# Swapping side chains on a minibinder for a protein adenylyltransferase

A tyrosine, with a second one right beside it, sits on a helix near the end of our target, a protein adenylyltransferase sequence from Methanobacteriaceae. The binder has 94 residues in four helices and starts without a reliably modelled position on the target. Every structure here, and every gain, loss or tie, is computed rather than measured.

Target: MKTCQLNDPEKESLKEKLASKIKTYPEILFCYIHGSFLEGAWFRDVDLAVYLKDDSFKDVFSYEHKVSLELEGLISLPVDLKILNVTPLSFRYQVSKGEVLFSRDEELRTDFLERTWQLYLDLKPIREEYYRELLEE

Starting binder: MSKEERLKELIKAFYKVLAKRLKKKAKKYKDPKFEAYLSYVEKMSKKVDDIDDEAELKEFLMFAIDMMIFTGFTLEVIRIEIDRAKREYRRKRR

Predicted starting complex, target first:
Amino acid sequence: MKTCQLNDPEKESLKEKLASKIKTYPEILFCYIHGSFLEGAWFRDVDLAVYLKDDSFKDVFSYEHKVSLELEGLISLPVDLKILNVTPLSFRYQVSKGEVLFSRDEELRTDFLERTWQLYLDLKPIREEYYRELLEE
Amino acid sequence: MSKEERLKELIKAFYKVLAKRLKKKAKKYKDPKFEAYLSYVEKMSKKVDDIDDEAELKEFLMFAIDMMIFTGFTLEVIRIEIDRAKREYRRKRR
């Protein structure tokens, strides 16, 4: 897979394209862009994370794959989309430091952000303790 | 056996008990999020053998622990399941 480099105007144009398309998925309440696209000069794919309103979904992988392919078709770059509703806390924390690409429910997004940060920071030392305990003996 | 191999087997054992616990919650409650969590956990469990890096393996274990916390298990239950995973691993090495 090729690595890519885009200047700031090109990145902004791509983000606008993605935001416009993501608005057409009524189940998506908010979306973050994160990872090397946002942070670095070079990247292999565009990392996106979405929060969905529909709690009835059972096939997370199929949704992630399908929408990633649709967005890849739009921007001609690989897309890696994840559903925040079911991701681990450490991933949610890293995503929350990214950039909000789209939101239709800011109260819910703010609550998600605050809850994610609170839990991540409070539980980090406990998770490290459990890791060490598992490896003992 | 290698430290990496030991870590992979312990992580797989822990994922097995996590999946069992989530399956029970999914049957008890009608909230579809437990079925979604179970599906995701099962898919992540299949990826463990493909990981070559200890730091990445640590993150896979952290994911499982985070999932237990997020789905409402107490810290005491998590410790019990850590002990169970260790016992299951030791038993299989006979």

Each mutant carries one or two swaps in the binder and is compared with the baseline, the best design so far.

1. The swap p.Phe70Leu trims an aromatic residue in helix 3 that has no established contacts. How is the mutant predicted to fare against the baseline? About equally. Its position remains uncertain, and the swap is dropped.

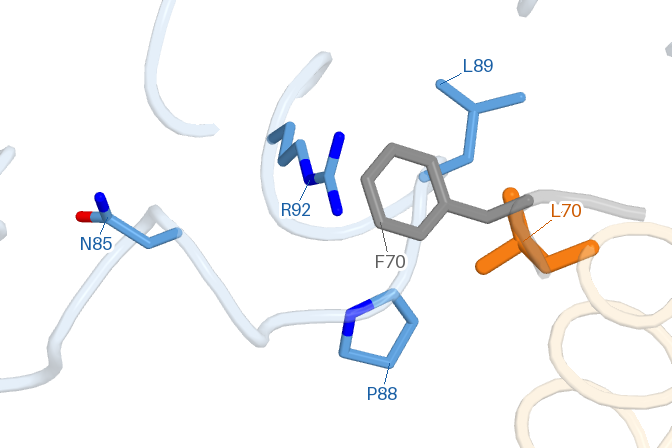
Binder p.Phe70Leu near target Pro88 and Leu89, with the old side chain gray, the new one orange and target residues blue. In every panel, a dashed line is a polar contact in that particular model; only those that persist from model to model count as bonds in the text.

2. In helix 2, p.Ala36Tyr replaces a methyl group, also without known partners, with a large ring. Is this a poorer predicted binder? No, a roughly equivalent one. The added bulk settles no pose, so the baseline stays.

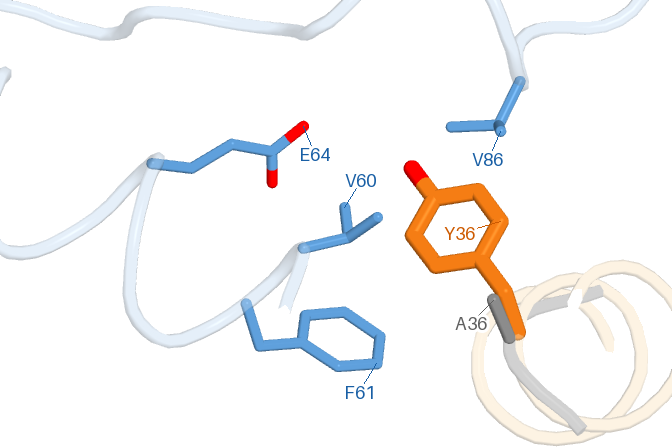
Binder p.Ala36Tyr with target Val60, Phe61, Glu64 and Val86.

3. The pair p.Leu10Tyr/p.Arg79Tyr puts tyrosines in helices 1 and 4, where neither old residue has dependable contacts. Is it harmful or helpful? Harmful, the prediction suggests. With no trustworthy pose, neither swap can be singled out.

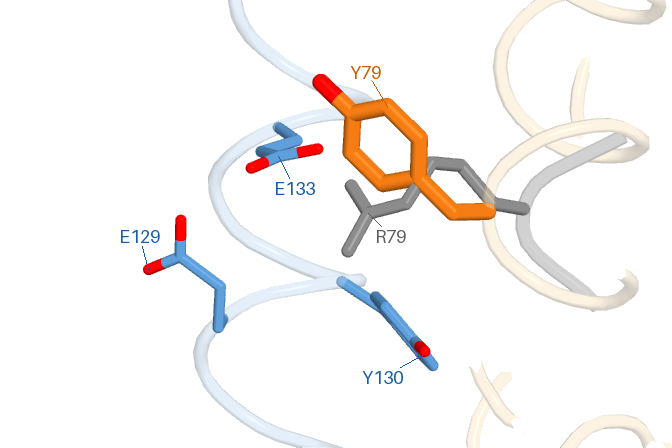
Binder p.Arg79Tyr with target Glu129, Tyr130 and Glu133.

4. With p.Tyr37Lys, a helix 2 ring of unknown role becomes a flexible, positive side chain. Would you expect a looser hold? Yes, it is predicted to loosen. There are no reliable contacts to explain why.

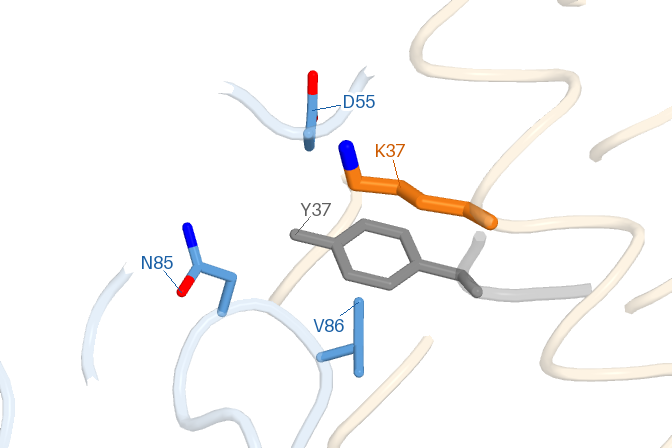
Binder p.Tyr37Lys with target Asp55, Asn85 and Val86.

5. Next, p.Asp66Tyr exchanges a helix 3 acid, so far without a clear partner, for an aromatic. How does it compare in the calculation? It fares worse. The binder is still unplaced, leaving the cause open.

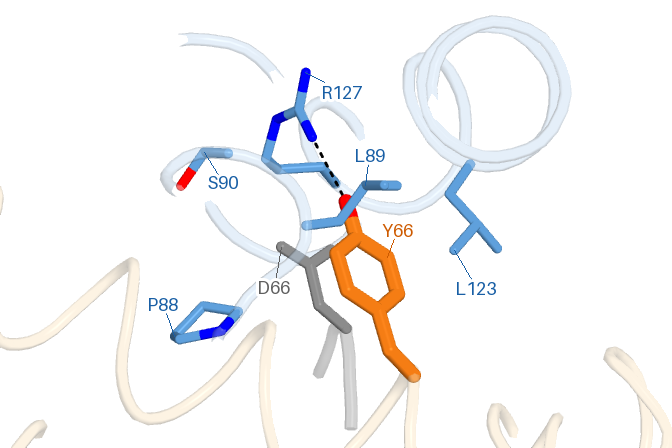
Binder p.Asp66Tyr with target Leu89, Ser90 and Arg127.

6. The pair p.Arg6Phe/p.Ile65Thr makes helix 1 greasier and helix 3 more polar, at positions with no firm contacts. Is predicted binding poorer? No, about the same. No convincing pose emerges, and neither swap is kept.

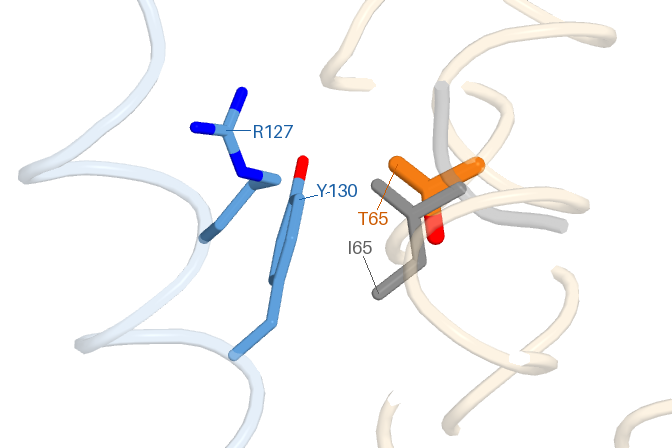
Binder p.Ile65Thr with target Arg127 and Tyr130.

7. In p.Lys58Leu/p.Arg79Phe, positive residues in helices 3 and 4, their partners unknown, turn hydrophobic. Does that hurt or help? It hurts, according to the model. The pose stays unresolved, and the blame cannot be divided.

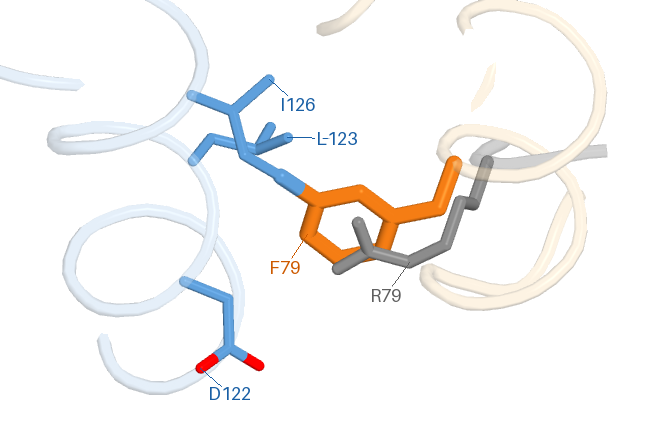
Binder p.Arg79Phe with target Asp122, Leu123 and Ile126.

8. The swap p.Leu61Ile moves a side-chain branch in helix 3, again where no contact is established. Should the hold loosen? No, it is predicted to tighten. The binder now has a credible pose, with Ile61 against target Tyr131. Branching nearer the backbone may fit that ring better. This becomes the baseline.

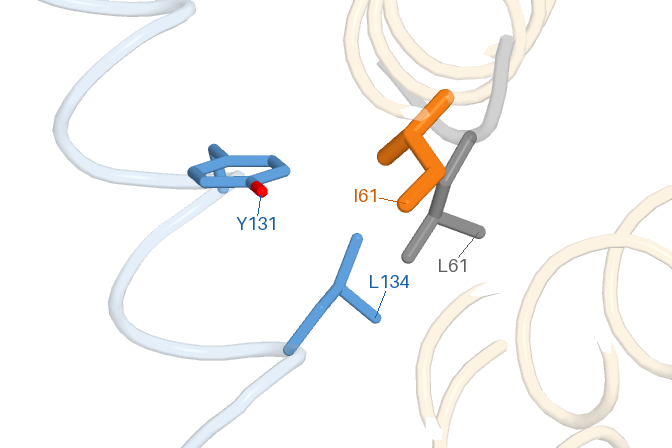
Binder p.Leu61Ile with target Tyr131 and Leu134.

9. The pair p.Leu10Gln/p.Lys33Leu alters Leu10, which rests on target Leu134, and helix 2's Lys33, which grazes target Val86. How does it fare in prediction? Far worse. The pose becomes unreliable. Polar glutamine may spoil a leucine-to-leucine contact, although the second swap could also contribute.

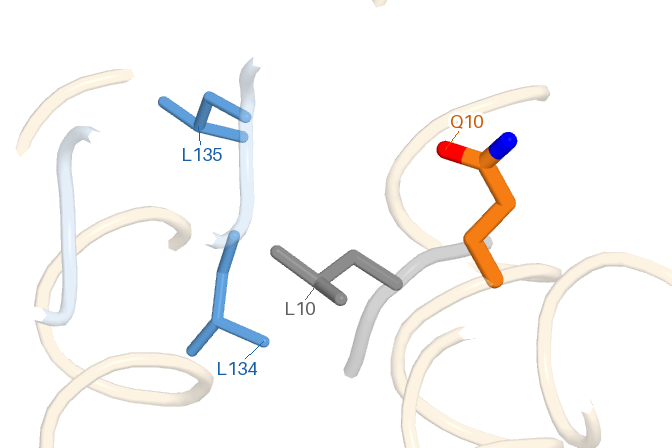
Binder p.Leu10Gln with target Leu134 and Leu135.

10. In helix 3, p.Phe63Glu puts an acid in place of a ring that just brushes target Ser90. Is the mutant a poorer binder? No, it is predicted to be far better, and is the new baseline. Glu63 lies against target Pro88 and Phe91. Elsewhere, binder Ala36 meets target Val60, binder Tyr40 meets target Phe91, and binder Lys43 forms a salt bridge with target Glu64. Perhaps the slimmer side chain lets helix 2 settle closer.

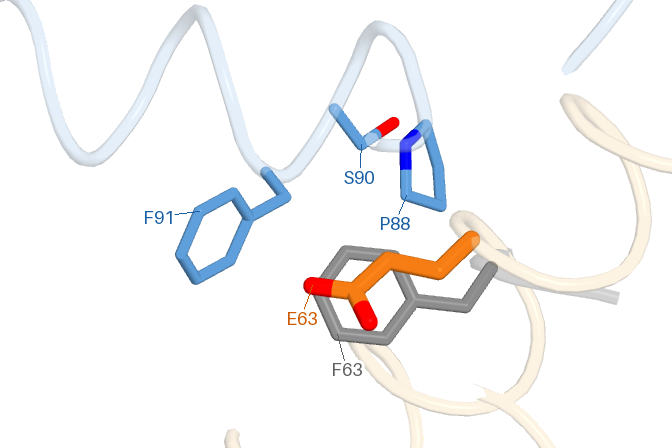
Binder p.Phe63Glu with target Pro88, Ser90 and Phe91.

11. The swap p.Arg79His shortens a helix 4 residue that hydrogen-bonds to the backbone of target Glu133 and Glu136. Harmful or helpful? Very harmful, by the computed estimate. His79 bonds only to Glu133. The binder gains packing on target Tyr130 and Leu134, but its Tyr37 and Tyr40 lose contacts with target Thr87, Pro88 and Phe91. Histidine probably lacks the reach to hold the same arrangement.

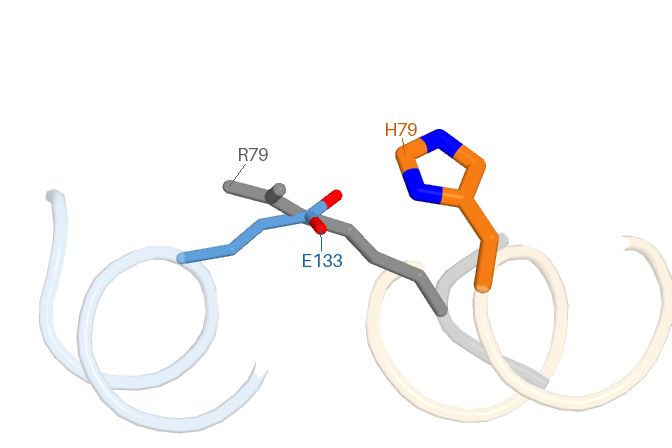
Binder p.Arg79His with target Glu133.

12. Further along helix 4, p.Arg90Tyr replaces a residue with no lasting target contact. Would you expect the grip to slacken? Yes, the model has it weakening. Tyr90 only skims target Glu136 and Glu137, while binder Asp66 stops packing against target Arg127. Positive charge may suit this acidic tail even without direct contact.

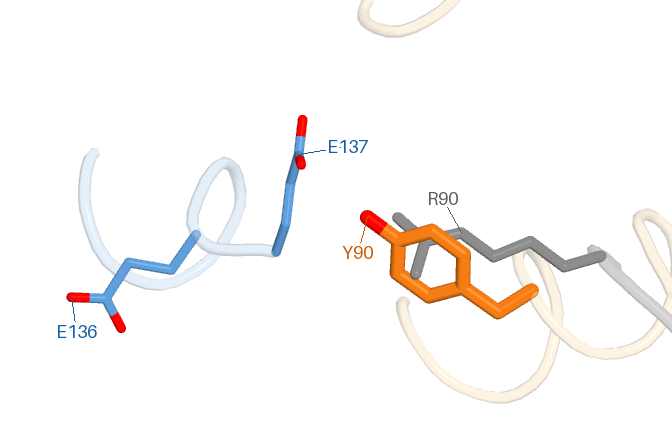
Binder p.Arg90Tyr with target Glu136 and Glu137.

13. Now p.Lys58Leu comes alone, replacing a lysine that forms a salt bridge with target Glu128 and leans on target Tyr131. How does it compare? Far worse, in prediction, and the binder loses its defined position. Lysine offers both a carbon chain for the ring and a charge for the acid, and leucine's lack of charge is the likely problem.

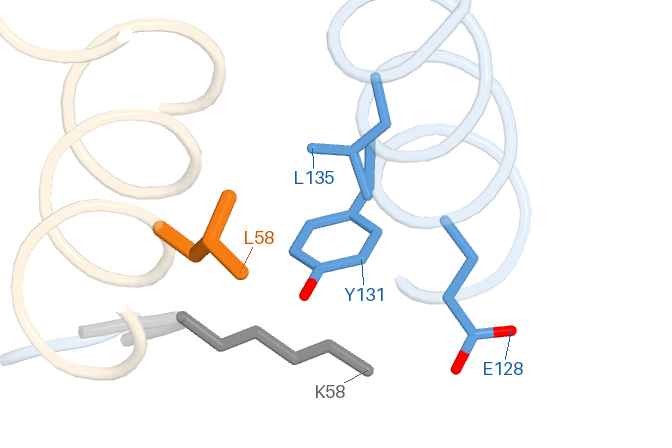
Binder p.Lys58Leu with target Glu128, Tyr131 and Leu135.

14. The pair p.Pro32Glu/p.Ala36Asn changes helix 2, where Pro32 grazes target Phe57 and Ala36 sits against target Val60 and Val86. Is this a poorer predicted binder? No, a better one, and both swaps carry forward. Glu32 lightly touches target Ser56 and Phe57, and Asn36 keeps Val86. Binder Tyr40, Met44 and Phe70 gain packing on target Thr87, Lys82 and Leu89 respectively, while binder Tyr37 eases away. Helix 2 seems to reseat, though neither swap can take sole credit.

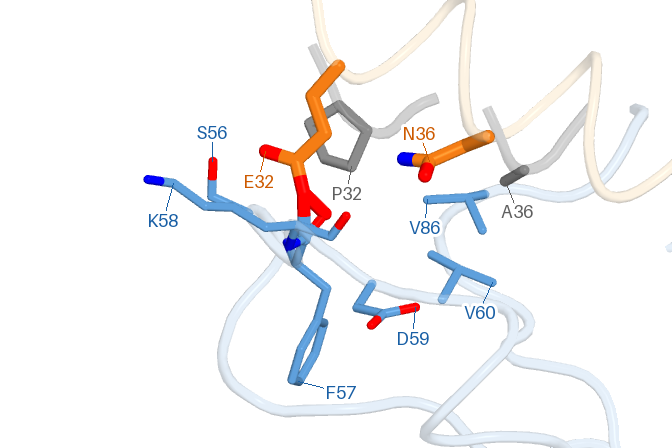
Binder p.Pro32Glu/p.Ala36Asn with target Ser56, Phe57, Val60 and Val86.

15. On this baseline, p.Tyr37Lys removes a ring that only brushes target Val86, Thr87 and Pro88. Does it harm or help? It does great harm in the model, leaving no dependable pose. Such faint contacts hardly explain that. Since lysine also lost in mutant 4, the ring may support the binder's own fold.

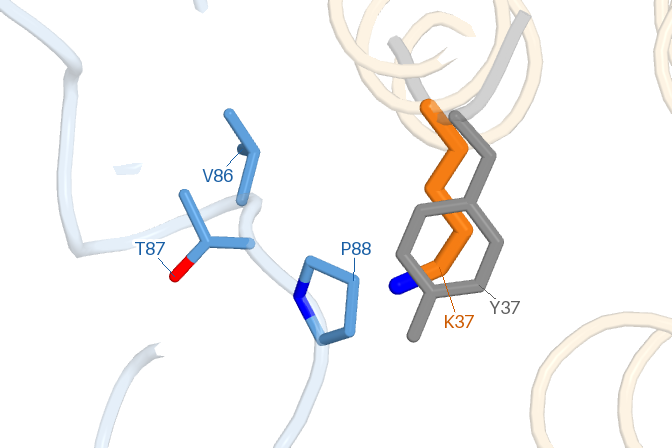
Binder p.Tyr37Lys with target Val86, Thr87 and Pro88.

16. The swap p.Ile69Gly strips away a helix 3 side chain that presses on target Tyr130. Would you expect a looser hold? Yes, a far looser one is predicted, with no settled pose. Glycine probably leaves the ring less covered and may also destabilize the helix.

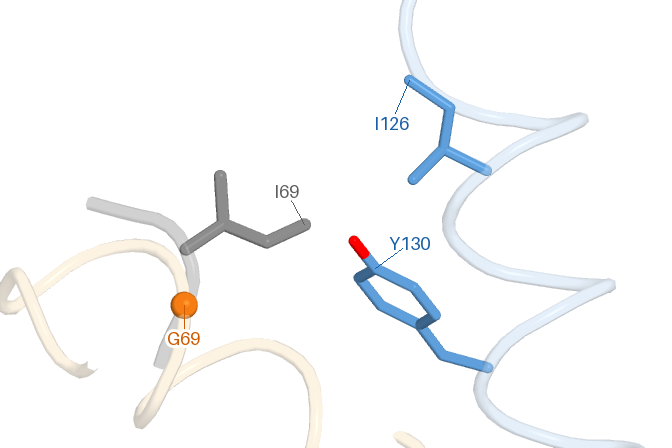
Binder p.Ile69Gly with target Ile126 and Tyr130.

The best design is mutant 14, which carries p.Pro32Glu/p.Ala36Asn/p.Leu61Ile/p.Phe63Glu. It is predicted to bind far better than the start, with a confidently modelled interface.

Final binder: MSKEERLKELIKAFYKVLAKRLKKKAKKYKDEKFENYLSYVEKMSKKVDDIDDEAELKEFIMEAIDMMIFTGFTLEVIRIEIDRAKREYRRKRR

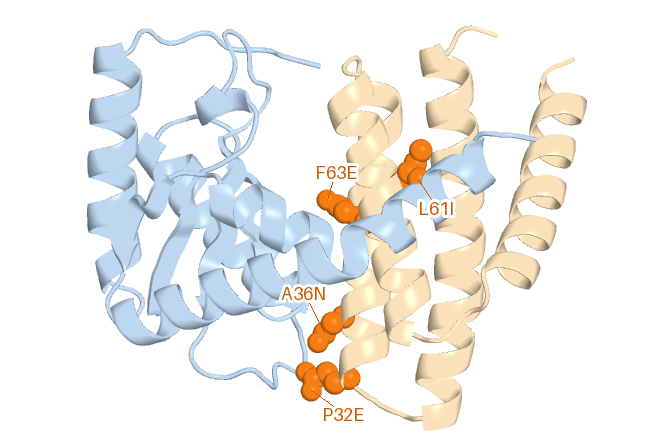
The final complex, with the target pale blue, the binder pale orange and side chains that differ from the start as orange spheres.

So what does this target want? The predictions favor hydrophobic cover for its helix bearing Tyr130, Tyr131, Leu134 and Leu135. Binder Ile61, Met62, Ile65, Met68 and Ile69 lie over the tyrosines, while Leu7, Leu10, Phe14 and Leu75 meet the leucines. On the target stretch from Val86 to Phe91, the favored design places binder Asn36, Tyr40, Met67 and Phe70, with glutamate preferred to phenylalanine at position 63.

Around that packing, the models favor matched charges and long polar side chains. Binder Lys58 pairs with target Glu128, and binder Asp66 with target Arg127 and Ser90. Binder Lys43, Lys47 and Lys86 meet target acids Glu64, Asp80 and Glu137, and binder Arg79 reaches the target backbone. Many of these positions were never swapped alone, so their roles rest on the modelled structure.

The predictions argue against removing the positive charge at binder positions 58 or 90, shortening Arg79, putting glycine at 69, or trading Tyr37 for lysine, however lightly it touches the target.